# Designing a minibinder for a Rhizoctonia solani protein

A tryptophan on a strand is the landmark of this site on the berberine/berberine-like domain-containing protein from Rhizoctonia solani. Phenylalanines and a largely nonpolar helix lie nearby, and a 68-residue minibinder covers them with two helices. All structures and outcomes here come from computation, not laboratory measurement.

Target sequence: MLFPNPKNRAIASRLIPKSLFGAGNASDLVDAALETITRSSGAASFYFATPFLYDVKKTQQGESSVTPAWRDAVWHALVDVEWPWDGSVSEAKATYEKASHAMDPLRKLTPGGGAYQNEADVYEPDFTQSFWGSNYAKLLQAKNKYDPDGLLDCWHCVGWKGKKMPIASCYL

Starting binder: MSEEEKEKILEIIEKKVILAIAVLKRMLDKVEKSPKKGQEEIMKVIEESLEEQKEMLEEVKKRLKKIR

In silico complex, binder last:
Amino acid sequence: MLFPNPKNRAIASRLIPKSLFGAGNASDLVDAALETITRSSGAASFYFATPFLYDVKKTQQGESSVTPAWRDAVWHALVDVEWPWDGSVSEAKATYEKASHAMDPLRKLTPGGGAYQNEADVYEPDFTQSFWGSNYAKLLQAKNKYDPDGLLDCWHCVGWKGKKMPIASCYL
Amino acid sequence: MSEEEKEKILEIIEKKVILAIAVLKRMLDKVEKSPKKGQEEIMKVIEESLEEQKEMLEEVKKRLKKIR
Repeated sequence: MLFPNPKNRAIASRLIPKSLFGAGNASDLVDAALETITRSSGAASFYFATPFLYDVKKTQQGESSVTPAWRDAVWHALVDVEWPWDGSVSEAKATYEKASHAMDPLRKLTPGGGAYQNEADVYEPDFTQSFWGSNYAKLLQAKNKYDPDGLLDCWHCVGWKGKKMPIASCYL
Repeated sequence: MSEEEKEKILEIIEKKVILAIAVLKRMLDKVEKSPKKGQEEIMKVIEESLEEQKEMLEEVKKRLKKIR
């Protein structure tokens, strides 16, 4: 392949609830987050969680647009490990294993997926990669309907335009 | 959405982002006190998240000030 992107990606993600940021749990969260970064060789990100990921049209789904998962979440933790587009089956397997193992410390802190399993991002690399791509276009389309002025933006979020994101509208 | 509803949402966001910043600062402090190979990559991840979330906090405070 002559053009550089998109590369193959192994993605793991997890919503991190507010309860883990409290005094009784924060030390464990610090350790787990650092271990995730270390295992991923720095291919980790911690985004502030927004309700936009669950439902951008609240009238279409009633109260389902304000799910407990987004209300309680503080972080969307993401591991995004790349391998060459022409990589071997062995490289692909190793990359998926790396991404999965990197997220394990955070998964351990959120056993059973907690309140977020039904609303959490996909944990399987293949499903996450495919779903993330097609869902991005749909989420951008919905965001533009609710936020035509581009007031909702965050780093690597739907409709990302850099650092100009107005925060309040993400939860409307 | 009413101004009152917007204020409540902003207050929730403010409290959450303050918690996030506190954890990021503890992560950075721990990495700085325990030097290891790959430190620079780890610190870069933390610092990028911290900068972004500090900017988010500043924007939330700014919007709350306009409402209040």

Each candidate adds mutations to the reference, the best binder so far, and is compared with it.

## 1. E52W

The binder's Glu52, in helix 2, grazes the target's Tyr47. Is it true that E52W would impair recognition?

True: predicted recognition falls sharply, and the mutation is dropped. The candidate has no reliable placement on the target, so contacts cannot explain the loss, though tryptophan may be too bulky here.

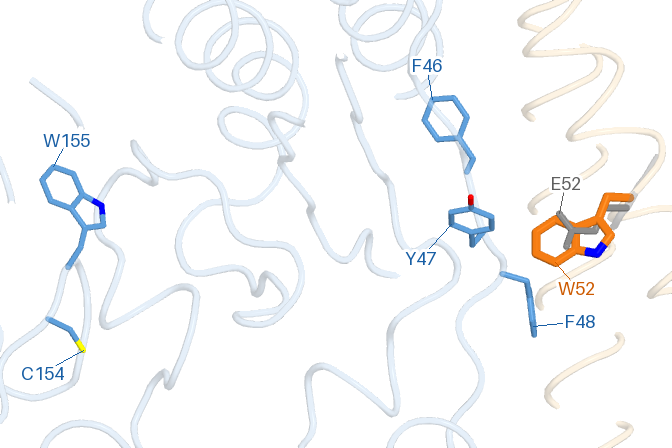
E52W near the target's Phe46, Tyr47 and Phe48, with the old side chain gray, the new one orange and target residues blue. In every panel, a dashed line is a polar contact in that particular model; only those that persist from model to model count as bonds in the text.

## 2. K16Q

In helix 1, the binder's Lys16 rests against the target's Phe48 and Val74 and hydrogen-bonds to the backbone of Arg71 and Ala73. What verdict would you give K16Q?

Unfavourable: predicted binding goes down, so lysine stays. Glutamine keeps the nonpolar contacts but loses the hydrogen bonds, and the binder's Leu19 leaves the target's Lys18. Giving up those bonds without a replacement is the likely cost.

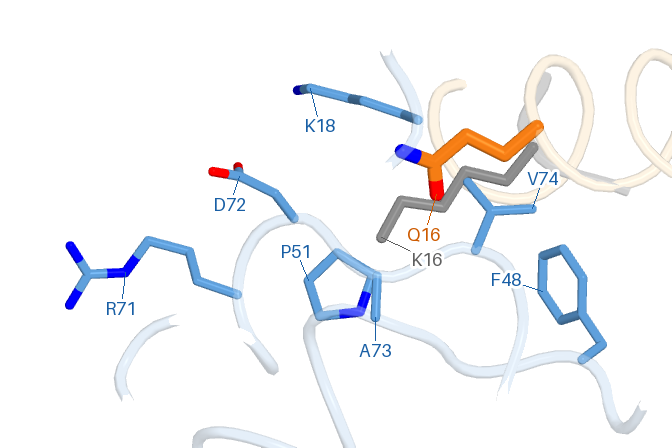
K16Q beside the target's Phe48, Arg71, Ala73 and Val74.

## 3. K16R, M27K and E41A

Besides Lys16, this candidate changes the binder's Met27, which lies against the target's Val30, Ala33, Leu34 and Trp75, and Glu41, which brushes its Ser41. Should you worry about K16R, M27K and E41A together?

Yes, binding is predicted to worsen greatly, and the set is discarded. No trustworthy complex emerges. A charge in Met27's greasy surroundings is a plausible cause, but this candidate cannot separate the mutations.

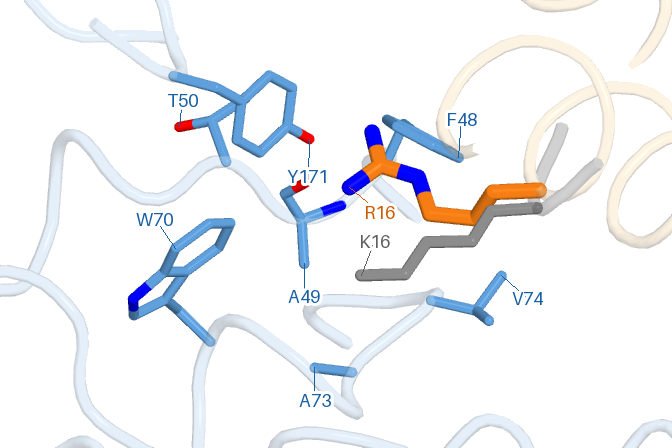
K16R near the target's Phe48, Ala73 and Val74, with the candidate laid onto the reference pose.

## 4. K16R

The binder's Lys16 still links the target's Phe48 and Val74 with the Arg71 and Ala73 backbone. Does K16R alone represent an improvement?

Yes, a predicted improvement, and it becomes the reference. Arginine keeps the same partners, while the binder's Met1 gains the target's Tyr146. The broad guanidinium group may bond to backbone carbonyls more readily. The previous loss now points toward M27K, E41A or the combination.

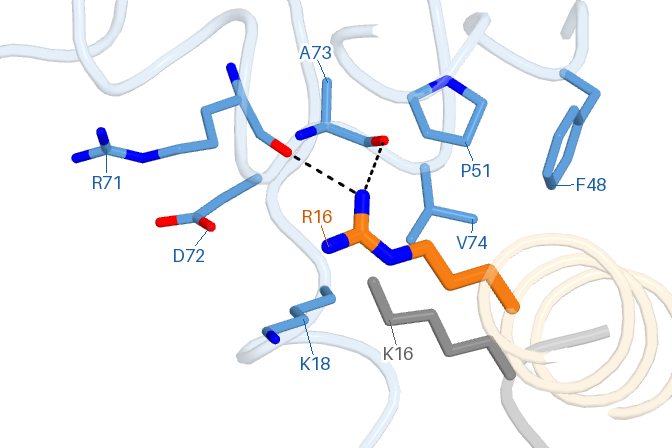
K16R beside the target's Phe48, Arg71, Ala73 and Val74.

## 5. R26A

The binder's Arg26, in helix 1, leans on the target's Ala26. Could R26A give a tighter hold?

No, the modelled hold stays similar, and arginine remains. Alanine only skims the target's Val30. Elsewhere, binder Ile13 gains target Phe52, while binder Met27 and Met56 lose target Trp75 and Phe48, respectively. The long side chain at 26 seems dispensable.

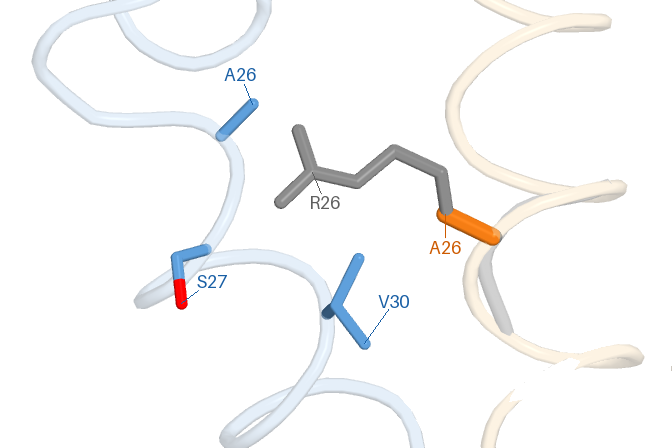
R26A near the target's Ala26, Ser27 and Val30.

## 6. E52N and V60L

In the binder's helix 2, Glu52 just reaches the target's Tyr47, and Val60 has no lasting partner. What happens with E52N and V60L?

Predicted binding deteriorates, so the pair is rejected. Neither new residue engages the target consistently, and binder Met1 loses target Tyr146. The contacts explain little, although asparagine's poor fit to helices could contribute.

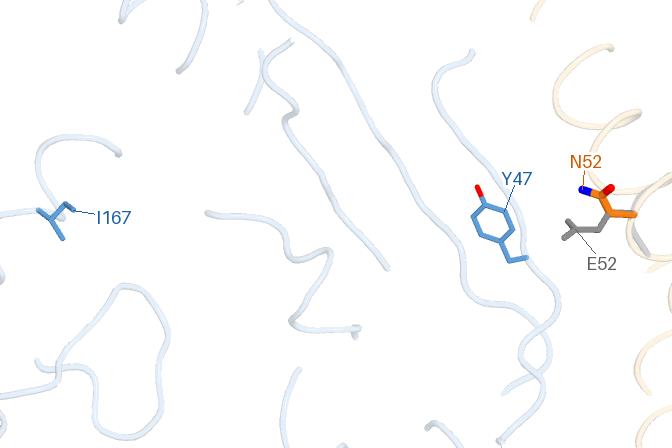
E52N near the target's Tyr47 and Ile167.

## 7. M56V

The binder's Met56, in helix 2, sits against the target's Phe48. Is it true that M56V would impair recognition?

Not true: computed recognition stays steady, and the reference stands. Valine still reaches Phe48, although binder Met27 loses target Trp75. A shorter nonpolar side chain apparently serves this ring about as well.

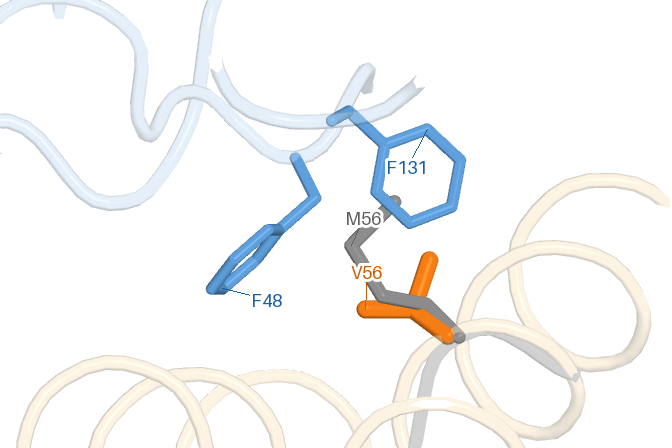
M56V near the target's Phe48 and Phe131, with the old binder laid onto the new pose.

## 8. I9K, M56V and V60L

The binder's Ile9 and Val60 make no regular contact with the target, while Met56 meets its Phe48. How would you judge I9K, M56V and V60L together?

Favourable: predicted binding goes up, and all three carry forward. Val56 retains Phe48, Lys9 and Leu60 stay off the interface, and binder Met1 loses target Tyr146. These contacts do not explain the gain. Since M56V alone is neutral, the other mutations probably contribute, perhaps through the binder's own fold.

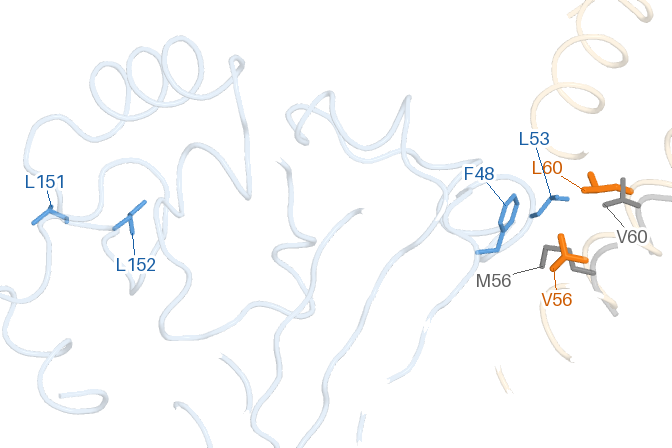
M56V and V60L with the target's Phe48, Leu53, Leu151 and Leu152.

## 9. L10M and A20F

In helix 1, the binder's Leu10 touches the target's Phe52, and Ala20 nestles against its Trp75. Is there reason to fear L10M with A20F?

Yes, binding is expected to suffer badly, and neither is kept. Met10 loses contact, while Phe20 reaches the target's Phe21, Phe46, Tyr47, Phe48 and Trp75. However, binder Leu24 leaves Trp75, and binder Gln53 loses Phe48 and its bond to the Phe46 backbone. The added ring may wedge the surfaces apart, though it is not tested alone.

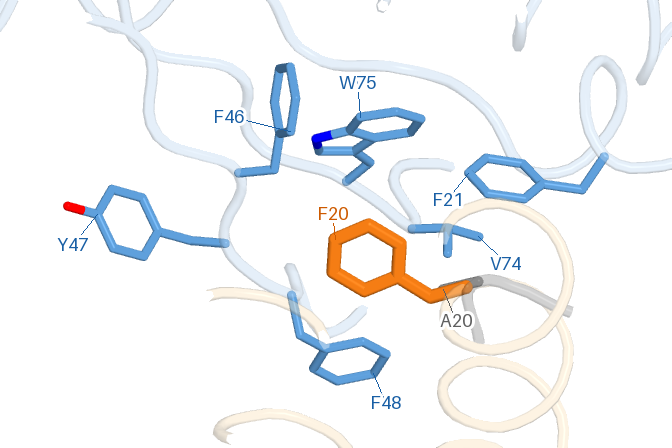
A20F among the target's Phe21, Phe46, Tyr47, Phe48 and Trp75.

## 10. L10Y, M27Y and K30S

The binder's Leu10 meets the target's Phe52, and Met27 meets its Val30, Ala33, Leu34 and Phe46. Binder Lys30 touches target Leu34 and forms a salt bridge with Asp31. Do L10Y, M27Y and K30S improve matters?

No, this is a large predicted regression, and the reference stays. The binder docks differently: Tyr10 lands on the target's Val30 and Leu34, Tyr27 on its Phe52 and Leu53, and Ser30 finds no partner. Added bulk and the missing salt bridge could both disfavour the original arrangement.

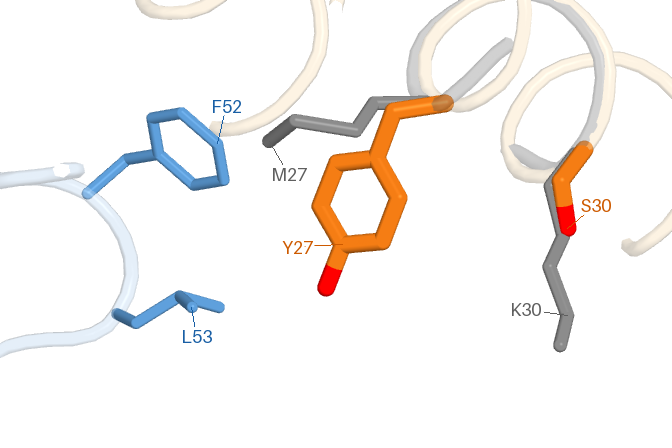
M27Y and K30S with the target's Phe52 and Leu53, the old binder laid onto the new pose.

## 11. R16N

The binder's Arg16 contacts the target's Phe48, Asp72 and Val74 and bonds to the Arg71 and Ala73 backbone. Could R16N tighten the hold?

No, the predicted hold is much the same, so arginine stays. Asparagine loses the backbone bonds but keeps Phe48 and Val74 and hydrogen-bonds to the target's Lys18. Binder Ile13 also gains target Thr50. The replacement bond, which glutamine lacks, may compensate, and a positive charge appears optional.

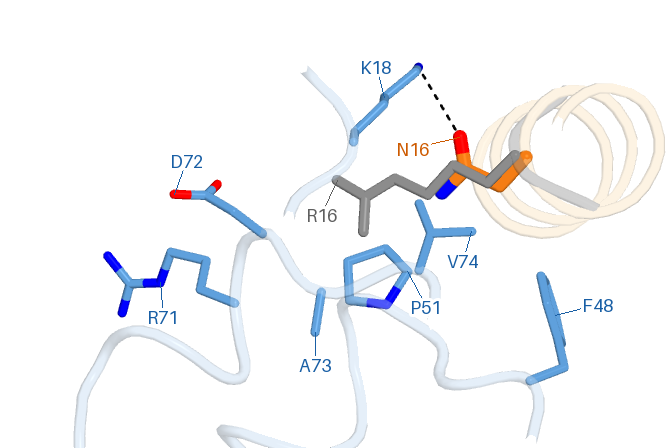
R16N beside the target's Lys18, Phe48 and Val74.

## 12. L24E, S49D and Q53N

The binder's Leu24 touches the target's Trp75. In helix 2, Ser49 and Gln53 hydrogen-bond to the target's Phe46 backbone, and Gln53 also bonds to Trp75 and touches Phe48. What follows from L24E, S49D and Q53N?

Predicted binding deteriorates severely, and the set is dropped. Glu24 still meets Trp75, but Asp49 only grazes Phe46, Asn53 disengages, and binder Val56 loses Phe48. Broken hydrogen bonds and a charge beside the tryptophan are both plausible causes.

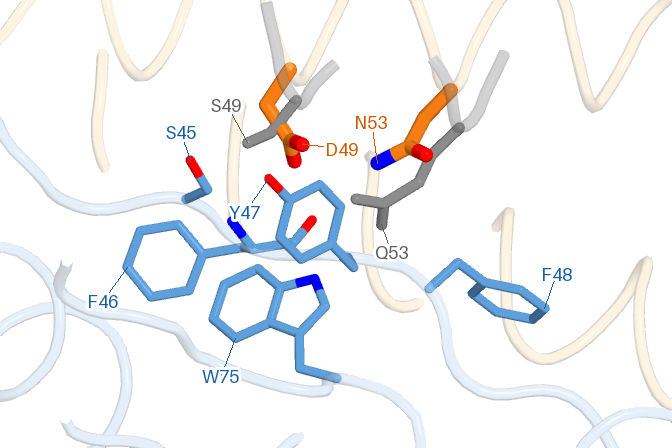
Q53N and S49D near the target's Phe46, Phe48 and Trp75.

## 13. L24V

The binder's Leu24, in helix 1, presses against the target's Trp75. Is it true that L24V would impair recognition?

True: modelled recognition drops steeply, so leucine remains. Valine still touches Trp75, but binder Ser49 loses its bond to target Phe46, and binder Gln53 and Val56 leave target Phe48. Leucine's particular shape seems to keep helix 2 seated.

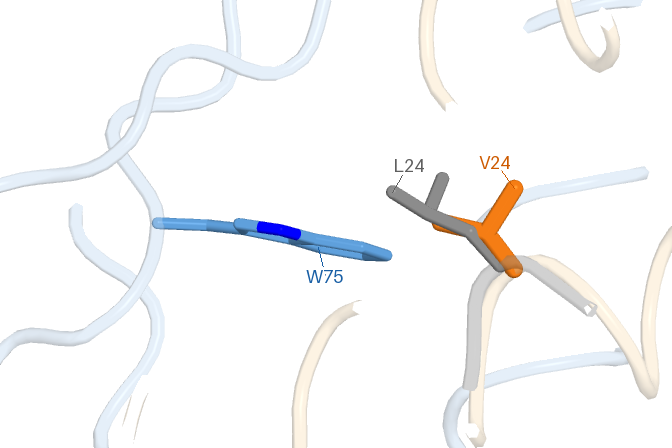
L24V against the target's Trp75.

## 14. G38M and I67Q

Neither Gly38 nor Ile67, at opposite ends of the binder's helix 2, has a persistent target partner. What is your verdict on G38M with I67Q?

Favourable: computed binding rises, and this becomes the reference. Met38 meets the target's Thr38 and Ser41, and binder Pro35 also gains Thr38, while binder Val31 loses target Leu34. Gln67 stays clear. Methionine may extend the interface and steady the helix, but neither mutation is tested separately.

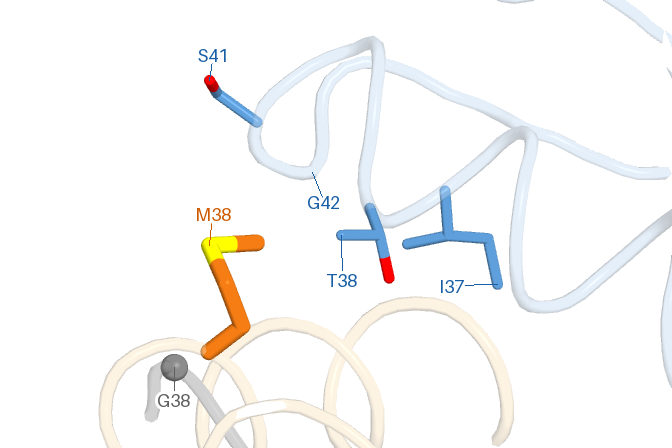
G38M beside the target's Ile37, Thr38, Ser41 and Gly42.

## 15. L10R, K30L and L60K

The binder's Leu10 and Leu60 now lack regular target contacts, while Lys30 lies along the target's Val30 and Leu34 and pairs with Asp31. Should L10R, K30L and L60K cause concern?

Yes, predicted binding is far weaker, and all are discarded. With no dependable placement, the cause is uncertain. Leucine cannot form the salt bridge, and the new charges might disturb the binder's fold.

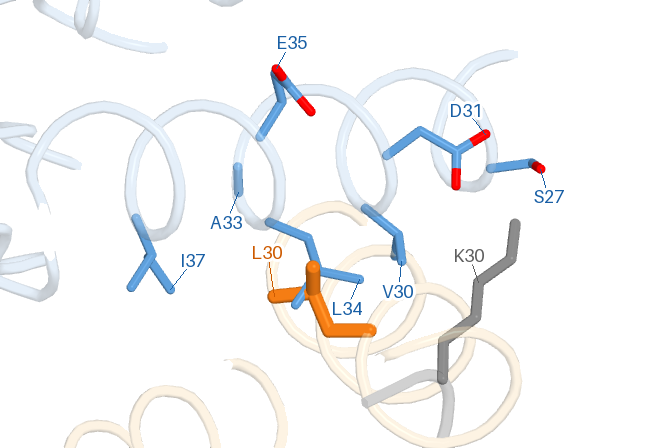
K30L near the target's Val30, Asp31 and Leu34, with the candidate laid onto the reference pose.

## 16. L24F and S49E

The binder's Leu24 contacts the target's Trp75, and Ser49 bonds to its Phe46 backbone. Is the L24F and S49E candidate an improvement?

No, it is a major predicted regression and is set aside. Phe24 touches the target's Phe46 and Trp75, while Glu49 keeps the backbone bond and reaches Ser45. Despite gains elsewhere, binder Ile13 and Arg16 lose target Phe48, and Arg16 loses its bond to target Arg71. The larger side chains may displace helix 1.

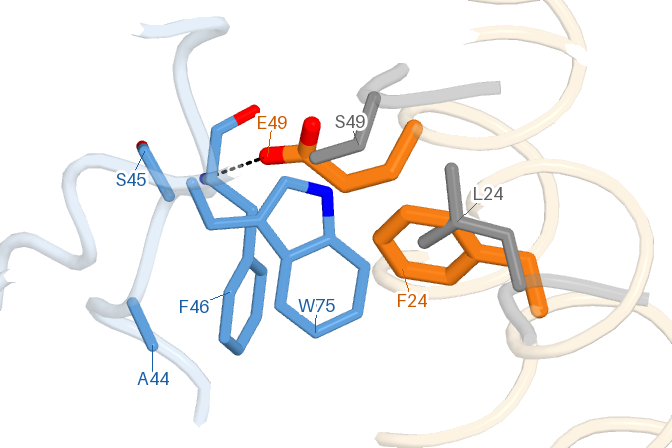
S49E and L24F beside the target's Ser45, Phe46 and Trp75.

## 17. P35V

The binder's Pro35, in the loop between its helices, touches the target's Thr38. Could P35V strengthen the hold?

No, the expected hold is much looser, so proline stays. There is no credible complex to inspect, but proline's rigid ring may shape the turn that aligns the helices.

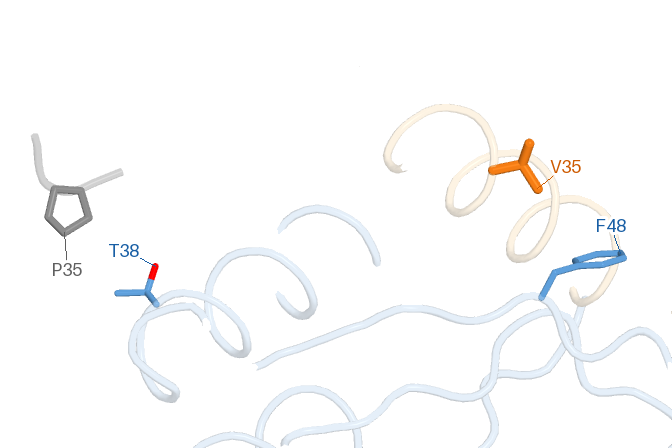
P35V with the target's Thr38 and Phe48, the candidate laid onto the reference pose.

## 18. R16I, L19E and V23I

The binder's Arg16 bonds to the target's Arg71 and Ala73 backbone and touches Phe48 and Val74. Binder Leu19 and Val23 meet target Phe21, with Val23 also reaching Leu29 and Trp75. What happens with R16I, L19E and V23I?

Predicted binding declines, and the set is rejected. Ile16 keeps its nonpolar contacts and touches the target's Lys18 but forms no hydrogen bonds. Glu19 merely brushes Lys18 and Phe21, Ile23 adds target Ala26 and Val30, and binder Pro35 and Met38 lose target Thr38. The losses probably outweigh the extra packing.

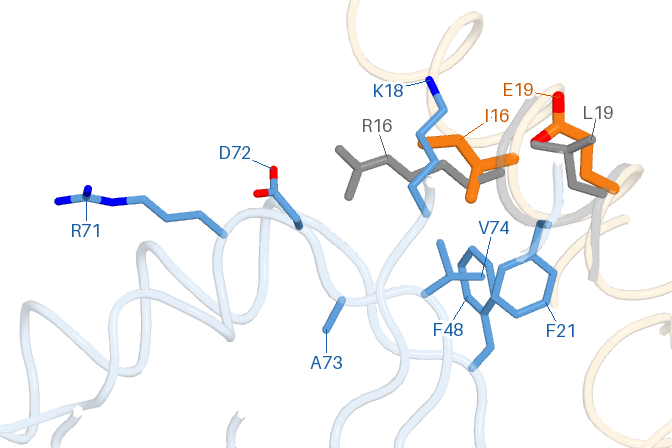
R16I and L19E near the target's Lys18, Phe21, Phe48, Arg71 and Ala73.

## What this target wants

The best design is candidate 14, carrying I9K, K16R, G38M, M56V, V60L and I67Q. Its interface is modelled with confidence, and its predicted binding is far better than the starting binder's.

Final binder: MSEEEKEKKLEIIEKRVILAIAVLKRMLDKVEKSPKKMQEEIMKVIEESLEEQKEVLEELKKRLKKQR

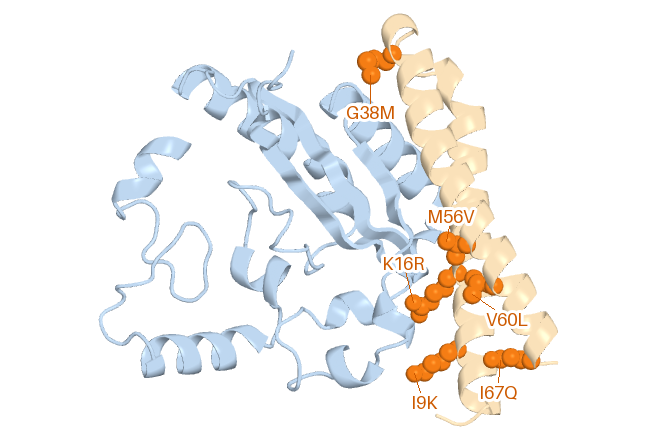
The final complex, with the target pale blue, the binder pale orange and side chains that differ from the start as orange spheres.

The predictions favour a closely fitted nonpolar face. Binder Ala20, Val23, Leu24 and Met27 surround target Trp75, binder Ile13, Val17 and Val56 cover target Phe48, and binder Ile42 and Val45 meet target Ile37. Leucine is preferred at 24, where even valine is costly, whereas 56 accepts methionine or valine.

They also favour hydrogen bonding at binder position 16, through arginine to the target's Arg71 and Ala73 backbone or asparagine to its Lys18. Binder Ser49 and Gln53 bond to the target's Phe46 backbone, and binder Lys30 pairs with target Asp31. These look worth preserving, although they are only changed in combinations. Near target Thr38, the favoured design retains Pro35 and adds Met38.

The predictions argue against tryptophan at binder position 52 and valine at 35. Less directly, they discourage aromatic rings at 20, 24 and 27 and charges within the nonpolar face. Extra contacts count for little when they appear to unseat the existing interface.